The target is ferritin heavy chain, a subunit of the protein cage that stores iron. The site lies mostly on helices, with an adjoining loop, and mixes charged side chains with hydrophobic ones.

Target sequence: MQFLNQKTKDYLGKLFLHEMRNAYIYSYVSSYLATIGLEHFAEFFKLRSHEEFKHSEWVREFCEEKNILLDFGSPIEGFDYDLSLQPISAFTQLAYDVEMETNKLWDLFFKMVYEEGNSPLLITLAIKFQDEQNEETKWATDLMDYAENLGDDKSQWQRFDTSFDPHKYDA

The binder is a nanobody, with this starting sequence: DVQLVESGGGVVQPGGSLRLSCVASGYTFSINVMGWYRQAPGKEREKVAHIRSPEYISYADSAKGRFTISRDESKNTVYLQMNSLRPEDTAAYYCRAWSTLYRLDYWGQGTLVTVSS

Backbone model:
Amino acid sequence: MQFLNQKTKDYLGKLFLHEMRNAYIYSYVSSYLATIGLEHFAEFFKLRSHEEFKHSEWVREFCEEKNILLDFGSPIEGFDYDLSLQPISAFTQLAYDVEMETNKLWDLFFKMVYEEGNSPLLITLAIKFQDEQNEETKWATDLMDYAENLGDDKSQWQRFDTSFDPHKYDA
Amino acid sequence: DVQLVESGGGVVQPGGSLRLSCVASGYTFSINVMGWYRQAPGKEREKVAHIRSPEYISYADSAKGRFTISRDESKNTVYLQMNSLRPEDTAAYYCRAWSTLYRLDYWGQGTLVTVSS
């Protein structure tokens, strides 16, 4: 039976909470977009919220296989960014920020695991998440490109929304 | 914990140039916006420029074409190059570092810029 050292367990707890918080943020983004009539983008972010919750489950299940209970710690840190006070395109920048932060955290985890000569199972987990982050970086970048082209004209966003496929980035 | 220290302020004649620097120490990697604000006596603090990762830059209308924000990630430093300075640019200039994701919002102490003959 493998024992994870405390440093690794602390990182896994941090990563778990981070993925849970991403699900929370994307649920907020989905709700906001629905209230301003961007229903296809709202559905897209609802799906992204569910994917982030699934990512948190990957971390939790990895620990469960080793009979380790994650320490969830304090409540998820608060989120104060109010999209209703921002230009309509700001949700794309917020999503990009979320995915870049996630990239940073998983890159640091991979470096820690690799440099310490840790279990192949930890390396496999890190690679699995890095593969997922490639897809998430792609759609987040695409949304920023849409925002650059559409600007902050609500009518243009509403028109584009009707043709946007919420499932475009589903595997 | 993040501390911001501005430098590069001073007195300059109209039409002149100054370069402000802001060095961050104790920087968290969750800080994703840095920028400059200014406050003239008796006025509200106002945005001058923001820079976000990965290089999204936003300027106030009063700064466009005259001011350039940039950063040197290796030094945890953000710069404001101010050209064609005018008397109305006279203010205390403040560095700000904050997060769109977390409750992290830091201000420097400010550096004074005076544009006068």
């Amino acid at each position: 039976m493998q024992f994870l050292n405390q440093k690794t367990k602390d990182y896994l707890g941090k990563l778990f909470l981070h993925e849970m918080r991403n699900a929370y943020i994307y649920s907020y983004v989905s709700s906001y977009l629905a209230t301003i009539g961007l229903e296809h983008f709202a559905e897209f972010f609802k799906l992204r919220s569910h994917e982030e919750f699934k990512h948190s489950e990957w971390v939790r299940e990895f620990c469960e296989e080793k009979n380790i209970l994650l320490d969830f710690g304090s409540p998820i840190e608060g989120f104060d960014y109010d999209l209703s006070l921002q230009p309509i395109s700001a949700f794309t920048q917020l999503a990009y920020d979320v995915e870049m932060e996630t990239n940073k955290l998983w890159d640091l985890f991979f470096k820690m695991v690799y440099e310490e000569g840790n279990s192949p199972l930890l390396i496999t987990l890190a690679i699995k998440f890095q593969d997922e982050q490639n897809e998430e970086t792609k759609w987040a970048t695409d949304l920023m490109d849409y925002a650059e082209n559409l600007g902050d004209d609500k009518s243009q966003w509403q028109r584009f929304d009707t043709s946007f496929d919420p499932h475009k980035y589903d595997a | 914990d993040v501390q911001l220290v501005e430098s590069g302020g001073g007195v300059v004649q109209p039409g002149g140039s100054l370069r402000l620097s802001c060095v961050a120490s104790g920087y968290t990697f969750s800080i994703n916006v840095m920028g400059w604000y200014r406050q003239a006596p008796g006025k509200e603090r106002e945005k001058v420029a923001h820079i976000r990762s990965p290089e999204y830059i936003s300027y106030a209308d009063s700064a466009k074409g005259r001011f350039t924000i940039s950063r040197d990630e290796s030094k945890n430093t953000v710069y404001l190059q101010m050209n064609s300075l005018r008397p109305e640019d006279t203010a205390a200039y403040y560095c700000r570092a904050w997060s769109t994701l977390y409750r992290l919002d830091y201000w420097g102490q400010g550096t004074l810029v005076t544009v006068s003959s």

Residues are numbered sequentially along each chain, not by an antibody scheme. All structures and binding effects here come from prediction, and none from a laboratory test.

At the start, the binder's CDR1 loop (F29, S30, N32) meets the target between D97 and L108. CDR2 (R52, P54, Y56) touches target Q93, Y96, D97 and M144, while CDR3 (T100 to R103) spans target R21, the loop around D80, and D97 to E101.

## Variant 1

Do F29L, Y56W, L101F and Y102R together strengthen or weaken the predicted complex?

Result: They weaken it greatly. The original residues pack against target L108, M144, V98 and E77 respectively, among others. The variant has no reliable pose, so no single substitution can be blamed.

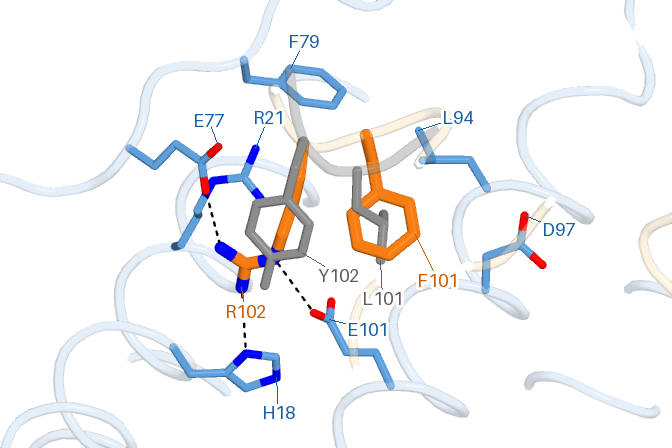
L101F and Y102R near target R21, E77 and E101, with old side chains gray, new ones orange and target residues blue. These views use one predicted model apiece and draw its polar contacts as dashes; the description keeps to bonds found in a majority of the models.

## Variant 2

Is it correct that S30Y, T100G, L101K and R103Y outperform the running best in predicted binding?

Result: Incorrect; they fall far short, with no dependable pose. Glycine cannot supply T100's hydrogen bond to target D97, nor tyrosine R103's salt bridge to D80. Lysine also puts a charge where leucine lay against target V98.

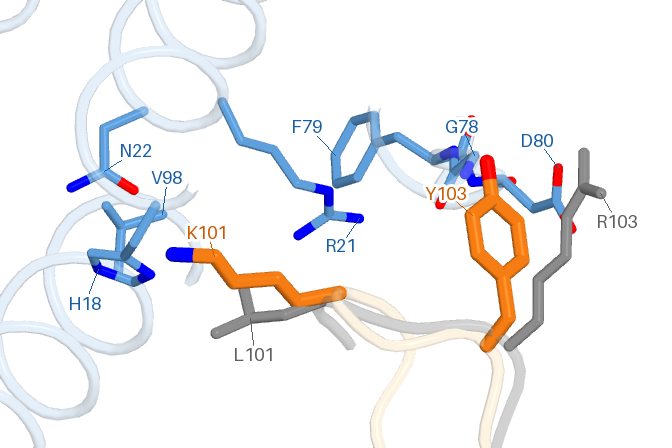
L101K and R103Y overlaid on the earlier pose, near target R21, D80 and V98.

## Variant 3

Which is predicted to bind more tightly, the R52F, Y56T variant or the running best?

Result: The running best, by a wide margin. The variant cannot be placed with confidence. Phenylalanine lacks the charge R52 pairs with target D97, and threonine may be too short to replace Y56 against M144.

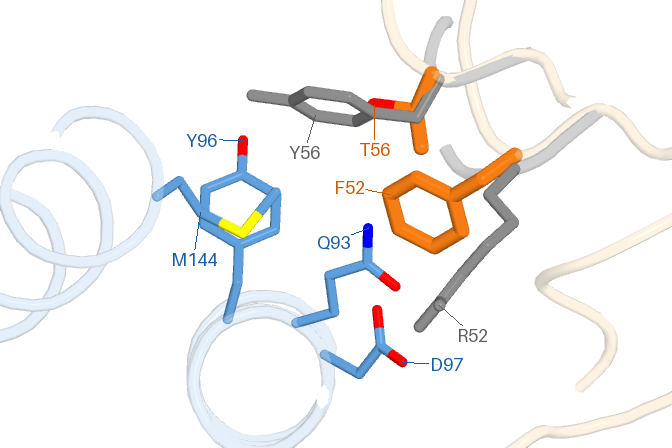
R52F and Y56T overlaid on the earlier pose, near target Q93, D97 and M144.

## Variant 4

S30R, T100N, L101S and Y102D would impair predicted recognition of the target. True?

Result: True, and severely; no convincing pose emerges. Serine gives up leucine's hydrophobic bulk, and aspartate brings a negative charge to where Y102 met target E77 and E101. Either could contribute.

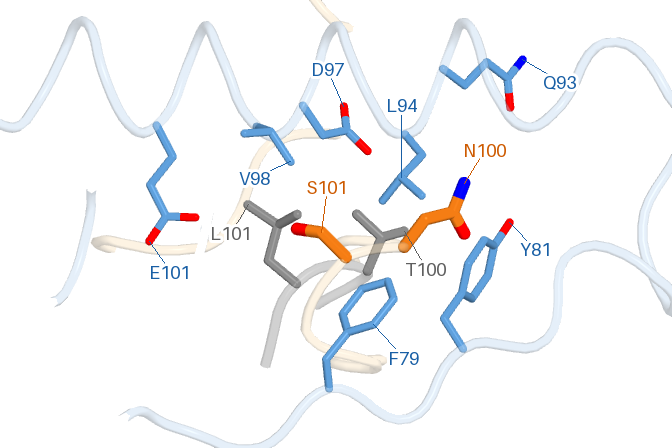
L101S and T100N near target Y81, D97 and V98.

## Variant 5

In predicted binding, is N32I with P54T an improvement or a regression?

Result: An improvement, and the new running best. Binder position 32 trades its hydrogen bond to target D97 for packing. T54 keeps proline's contact with target Y96, adds a hydrogen bond to it and reaches M100. Binder R52 and Y56 also gain contacts with M144, although F29 loses K104 and L105. A closer CDR2 fit may explain the gain.

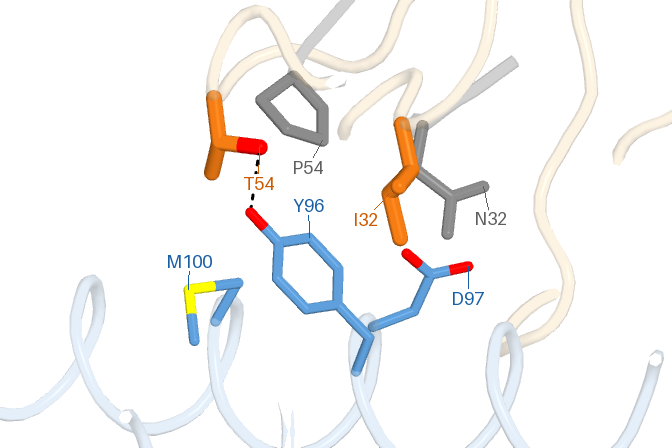
P54T and N32I beside target Y96, D97 and M100.

## Variant 6

Do T100W and L101M strengthen or weaken the predicted complex?

Result: They weaken it sharply, leaving no trustworthy pose. T100 sat against target Y81 and L94 and hydrogen-bonded to D97, a space where tryptophan may not fit. Methionine is hydrophobic but lacks the branched shape L101 presented to V98.

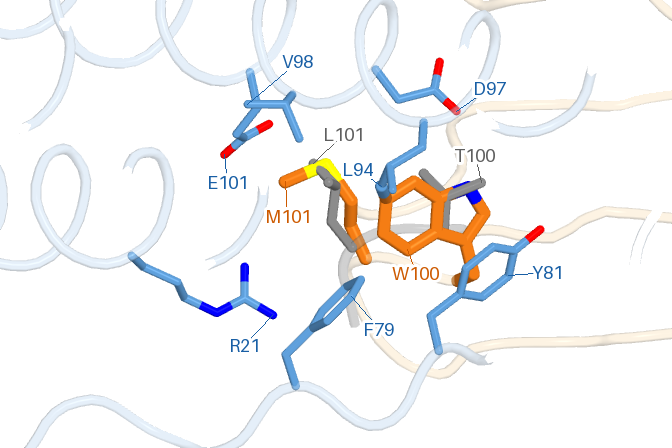
L101M and T100W near target Y81, L94, D97 and V98.

## Variant 7

Is it correct that I32V, T54I, S58D and Y102F outperform the running best in predicted binding?

Result: Incorrect; they do far worse, and the pose is unresolved. T54I and Y102F remove the hydroxyls from residues that hydrogen-bonded to target Y96 and E101. S58D adds an acid near target E148, which could repel it.

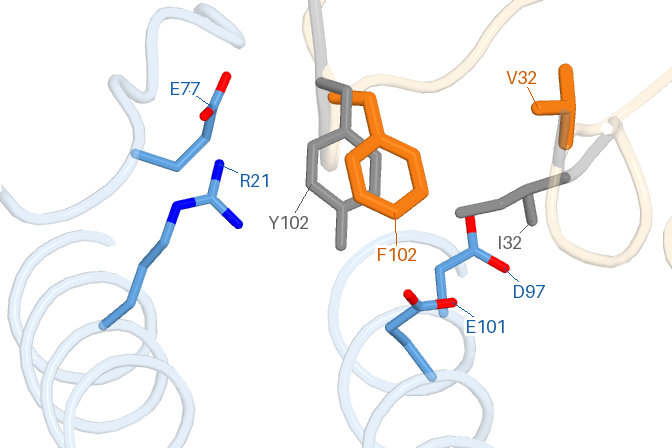
Y102F and I32V overlaid on the earlier pose, near target E77, D97 and E101.

## Variant 8

Which is predicted to bind more tightly, the S30Y, T54P variant or the running best?

Result: Neither; they look equivalent. Y30 packs on target E101 in place of serine's hydrogen bond to K104, and binder F29 recovers contacts along that helix. Proline, however, loses T54's hold on target Y96 and M100. Gains and losses may cancel, and neither substitution is kept.

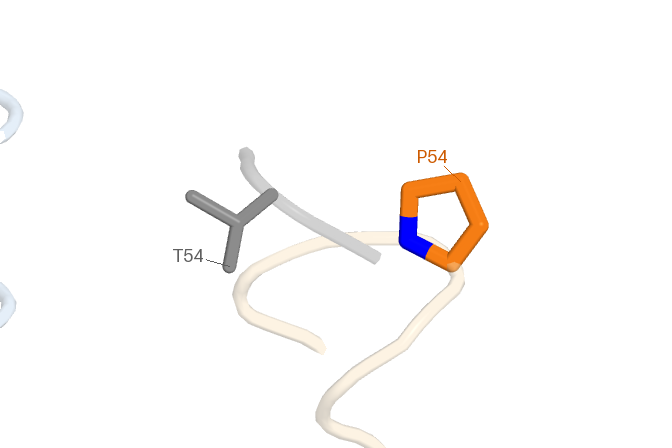
T54P, with the old binder overlaid on the new pose.

## Variant 9

S30Y, I32N, E55R and Y102R would impair predicted recognition of the target. True?

Result: Not true; recognition improves, and all four carry forward. E55 had no stable contact, whereas R55 forms salt bridges with target D145 and E148. R102 turns tyrosine's contacts with E77 and E101 into salt bridges and hydrogen-bonds to H18, despite the nearby positive charge of target R21.

Y30 again rests on E101, N32 only grazes D97, and T54 loses its hydrogen bond to Y96. Charge pairing is a plausible source of the gain, though neither arginine is tested alone. Y102R also appeared in variant 1, so a poor combination can hide a workable substitution.

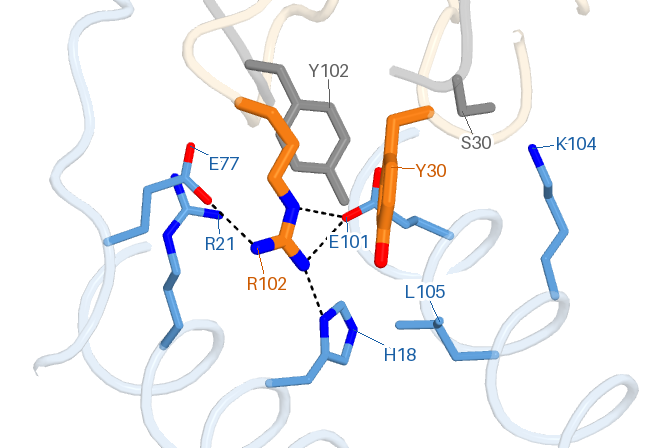
Y102R and S30Y near target H18, R21, E77 and E101.

## Variant 10

In predicted binding, is I57T with R103N an improvement or a regression?

Result: An improvement, so both are kept. Position 57 makes no lasting target contact before or after, and N103 gives up arginine's salt bridge to target D80, only brushing E77. Binder R52 gains packing on D97 but loses its hydrogen bond to Q93, and Y56 gains packing on Y96. These contacts do not clearly explain the result.

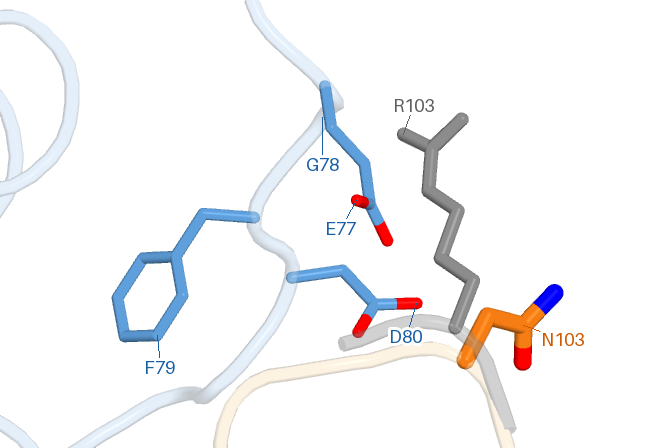
R103N beside target E77, G78, F79 and D80.

## Variant 11

Do R52T and L101V strengthen or weaken the predicted complex?

Result: They weaken it greatly, and no firm pose remains. Threonine cannot form R52's salt bridge with target D97. Valine, one carbon shorter than leucine, may fill the space against D97, V98 and E101 less well.

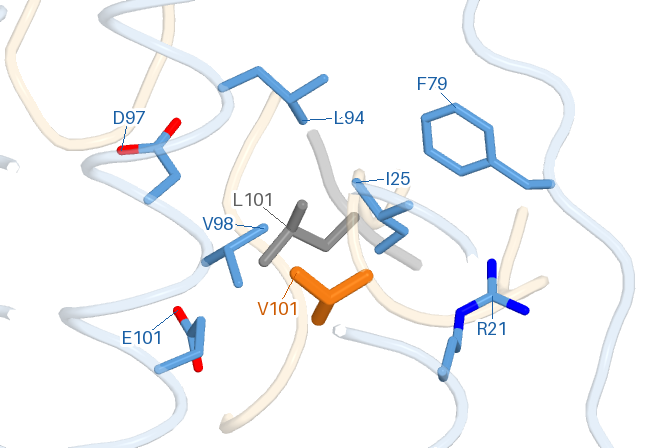
L101V near target R21, D97, V98 and E101.

## Variant 12

Is it correct that S53G and Y56D outperform the running best in predicted binding?

Result: Incorrect; they underperform badly. S53 had only a marginal contact with target Y96 to lose. Y56 packed on Y96 and M144, while aspartate merely skims Q93, and binder R55 loses its salt bridge to D145. Removing the ring is the likelier cause.

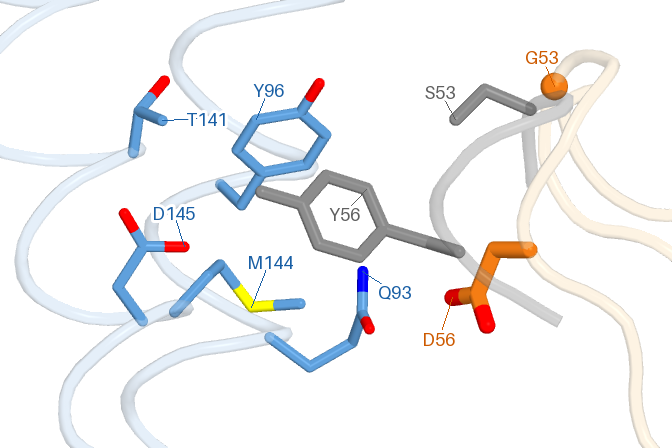
Y56D and S53G near target Q93, Y96, M144 and D145.

## Variant 13

Which is predicted to bind more tightly, the F29L, Y30N, R102S, N103R variant or the running best?

Result: The running best, by far. The variant finds no reliable pose. CDR1 loses the rings that lay against target E101 to L108, and serine cannot keep R102's salt bridges to E77 and E101. Restoring R103 does not make up the difference.

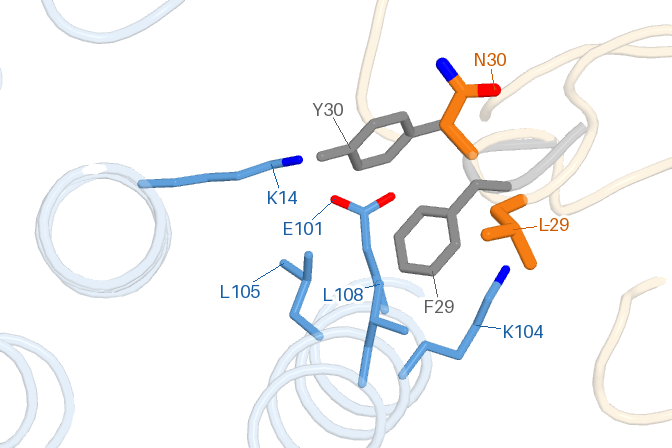
F29L and Y30N overlaid on the earlier pose, near target E101, K104, L105 and L108.

## Variant 14

L101Y and R102G would impair predicted recognition of the target. True?

Result: True, and heavily, with no credible pose. Tyrosine may be too large for leucine's place against target V98, and glycine removes the side chain that engaged H18, E77 and E101.

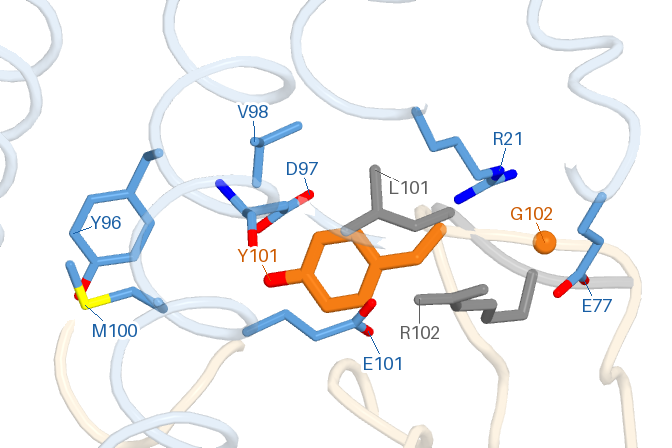
L101Y and R102G overlaid on the earlier pose, near target R21, E77, V98 and E101.

## Variant 15

In predicted binding, is the F29W, Y30F, R55I, N103G variant an improvement or a regression?

Result: A regression. W29 keeps target L108 but loses K104 and L105, and F30 scarcely touches E101. I55 forfeits the salt bridge to D145, and G103 drops a faint contact with E77. Binder T100 also loses its hydrogen bond to D97. New contacts with Q93 and Y96 apparently do not compensate.

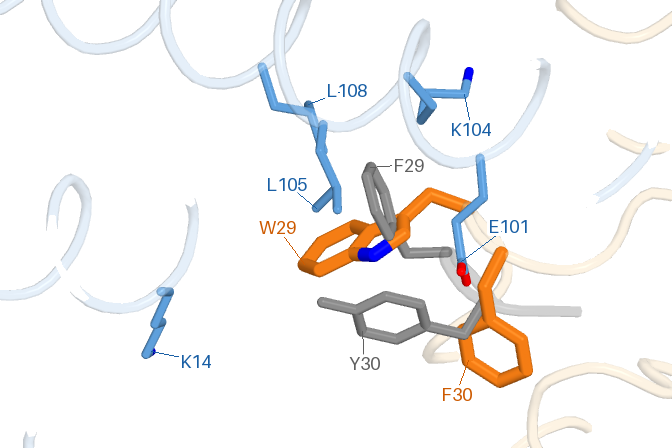
F29W and Y30F near target E101, K104, L105 and L108.

## Variant 16

Do F29L and R52Q strengthen or weaken the predicted complex?

Result: They weaken it. L29 still packs on target K104, L105 and L108, but the backbone hydrogen bond to K104 is gone. Q52 still touches Q93, but offers D97 a neutral hydrogen bond in place of a salt bridge. Either polar loss could matter.

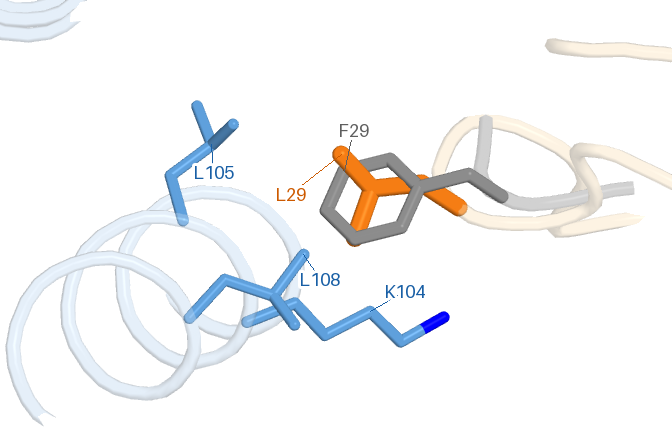
F29L beside target K104, L105 and L108.

## Variant 17

Is it correct that Y56F and R102D outperform the running best in predicted binding?

Result: Incorrect; they fare much worse, and the binder adopts a different pose. F56 leaves target Y96 and M144 for I25, F79, Y81 and L94, while D102 ends up grazing Y11, K14 and L108. Reversing the charge that faced target E77 and E101 may drive the move, although the lost hydroxyl could contribute.

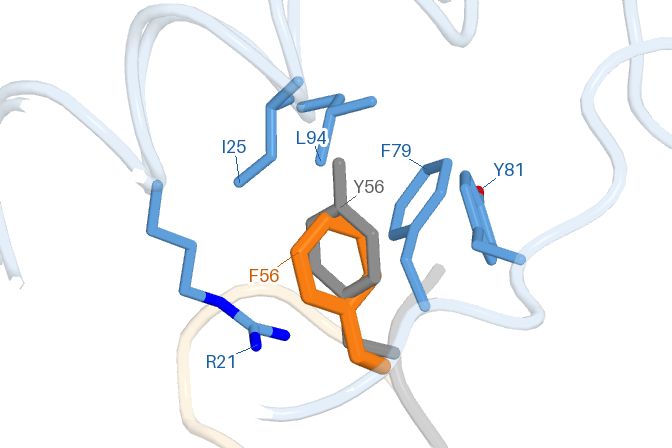
Y56F near target I25, F79, Y81 and L94, with the old binder overlaid on the new pose.

## Variant 18

Which is predicted to bind more tightly, the Y30F, Y56R variant or the running best?

Result: The running best, by a large margin. F30 keeps tyrosine's packing on target E101. R56 holds M144 and gains a salt bridge to E148, but loses Y96, while binder R55 loses D145. Here a new charge pair seems a poor trade for the ring and its neighbor's salt bridge.

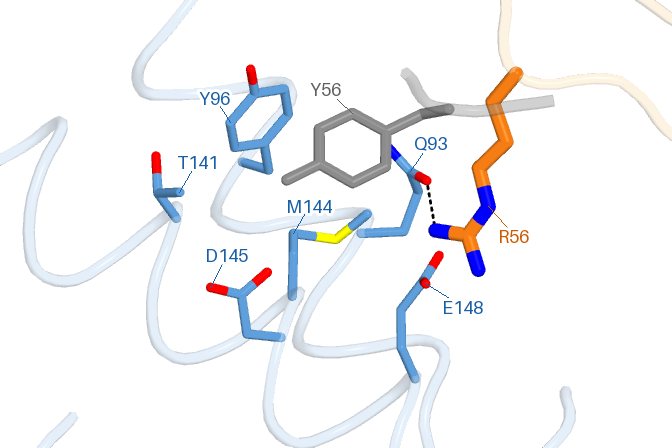
Y56R near target Y96, M144, D145 and E148.

## What the target wants

The best design overall is variant 10, which differs from the start by S30Y, P54T, E55R, I57T, Y102R and R103N. It is predicted to bind far better than the starting nanobody, though confidence in its interface is only moderate.

Final sequence: DVQLVESGGGVVQPGGSLRLSCVASGYTFYINVMGWYRQAPGKEREKVAHIRSTRYTSYADSAKGRFTISRDESKNTVYLQMNSLRPEDTAAYYCRAWSTLRNLDYWGQGTLVTVSS

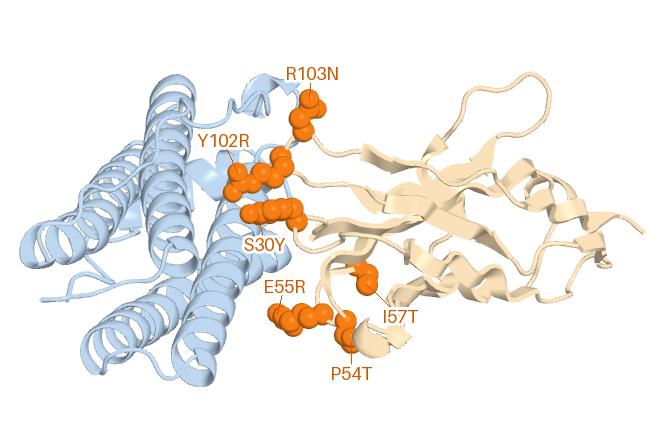
The final complex, with the target pale blue, the binder pale orange and side chains that differ from the start as orange spheres.

The predictions favor positive charge facing the target's acids: binder R52 at D97, R55 at D145, and R102 between E77 and E101. They also favor a small polar T100 that hydrogen-bonds to D97. The starting salt bridge from binder position 103 to target D80 appears dispensable.

For packing, they favor binder F29 along target K104, L105 and L108, Y30 on E101, Y56 on Y96 and M144, and L101 against V98, with its backbone bonded to R21. Every variant replacing Y56 or L101 is predicted to bind far worse, even when the replacement is chemically similar.

Because substitutions always come in groups, these preferences are inferences. With that caution, the predictions argue against removing the charge at binder position 52, placing an acid at 56 or 102, or changing the size and shape of Y56 and L101.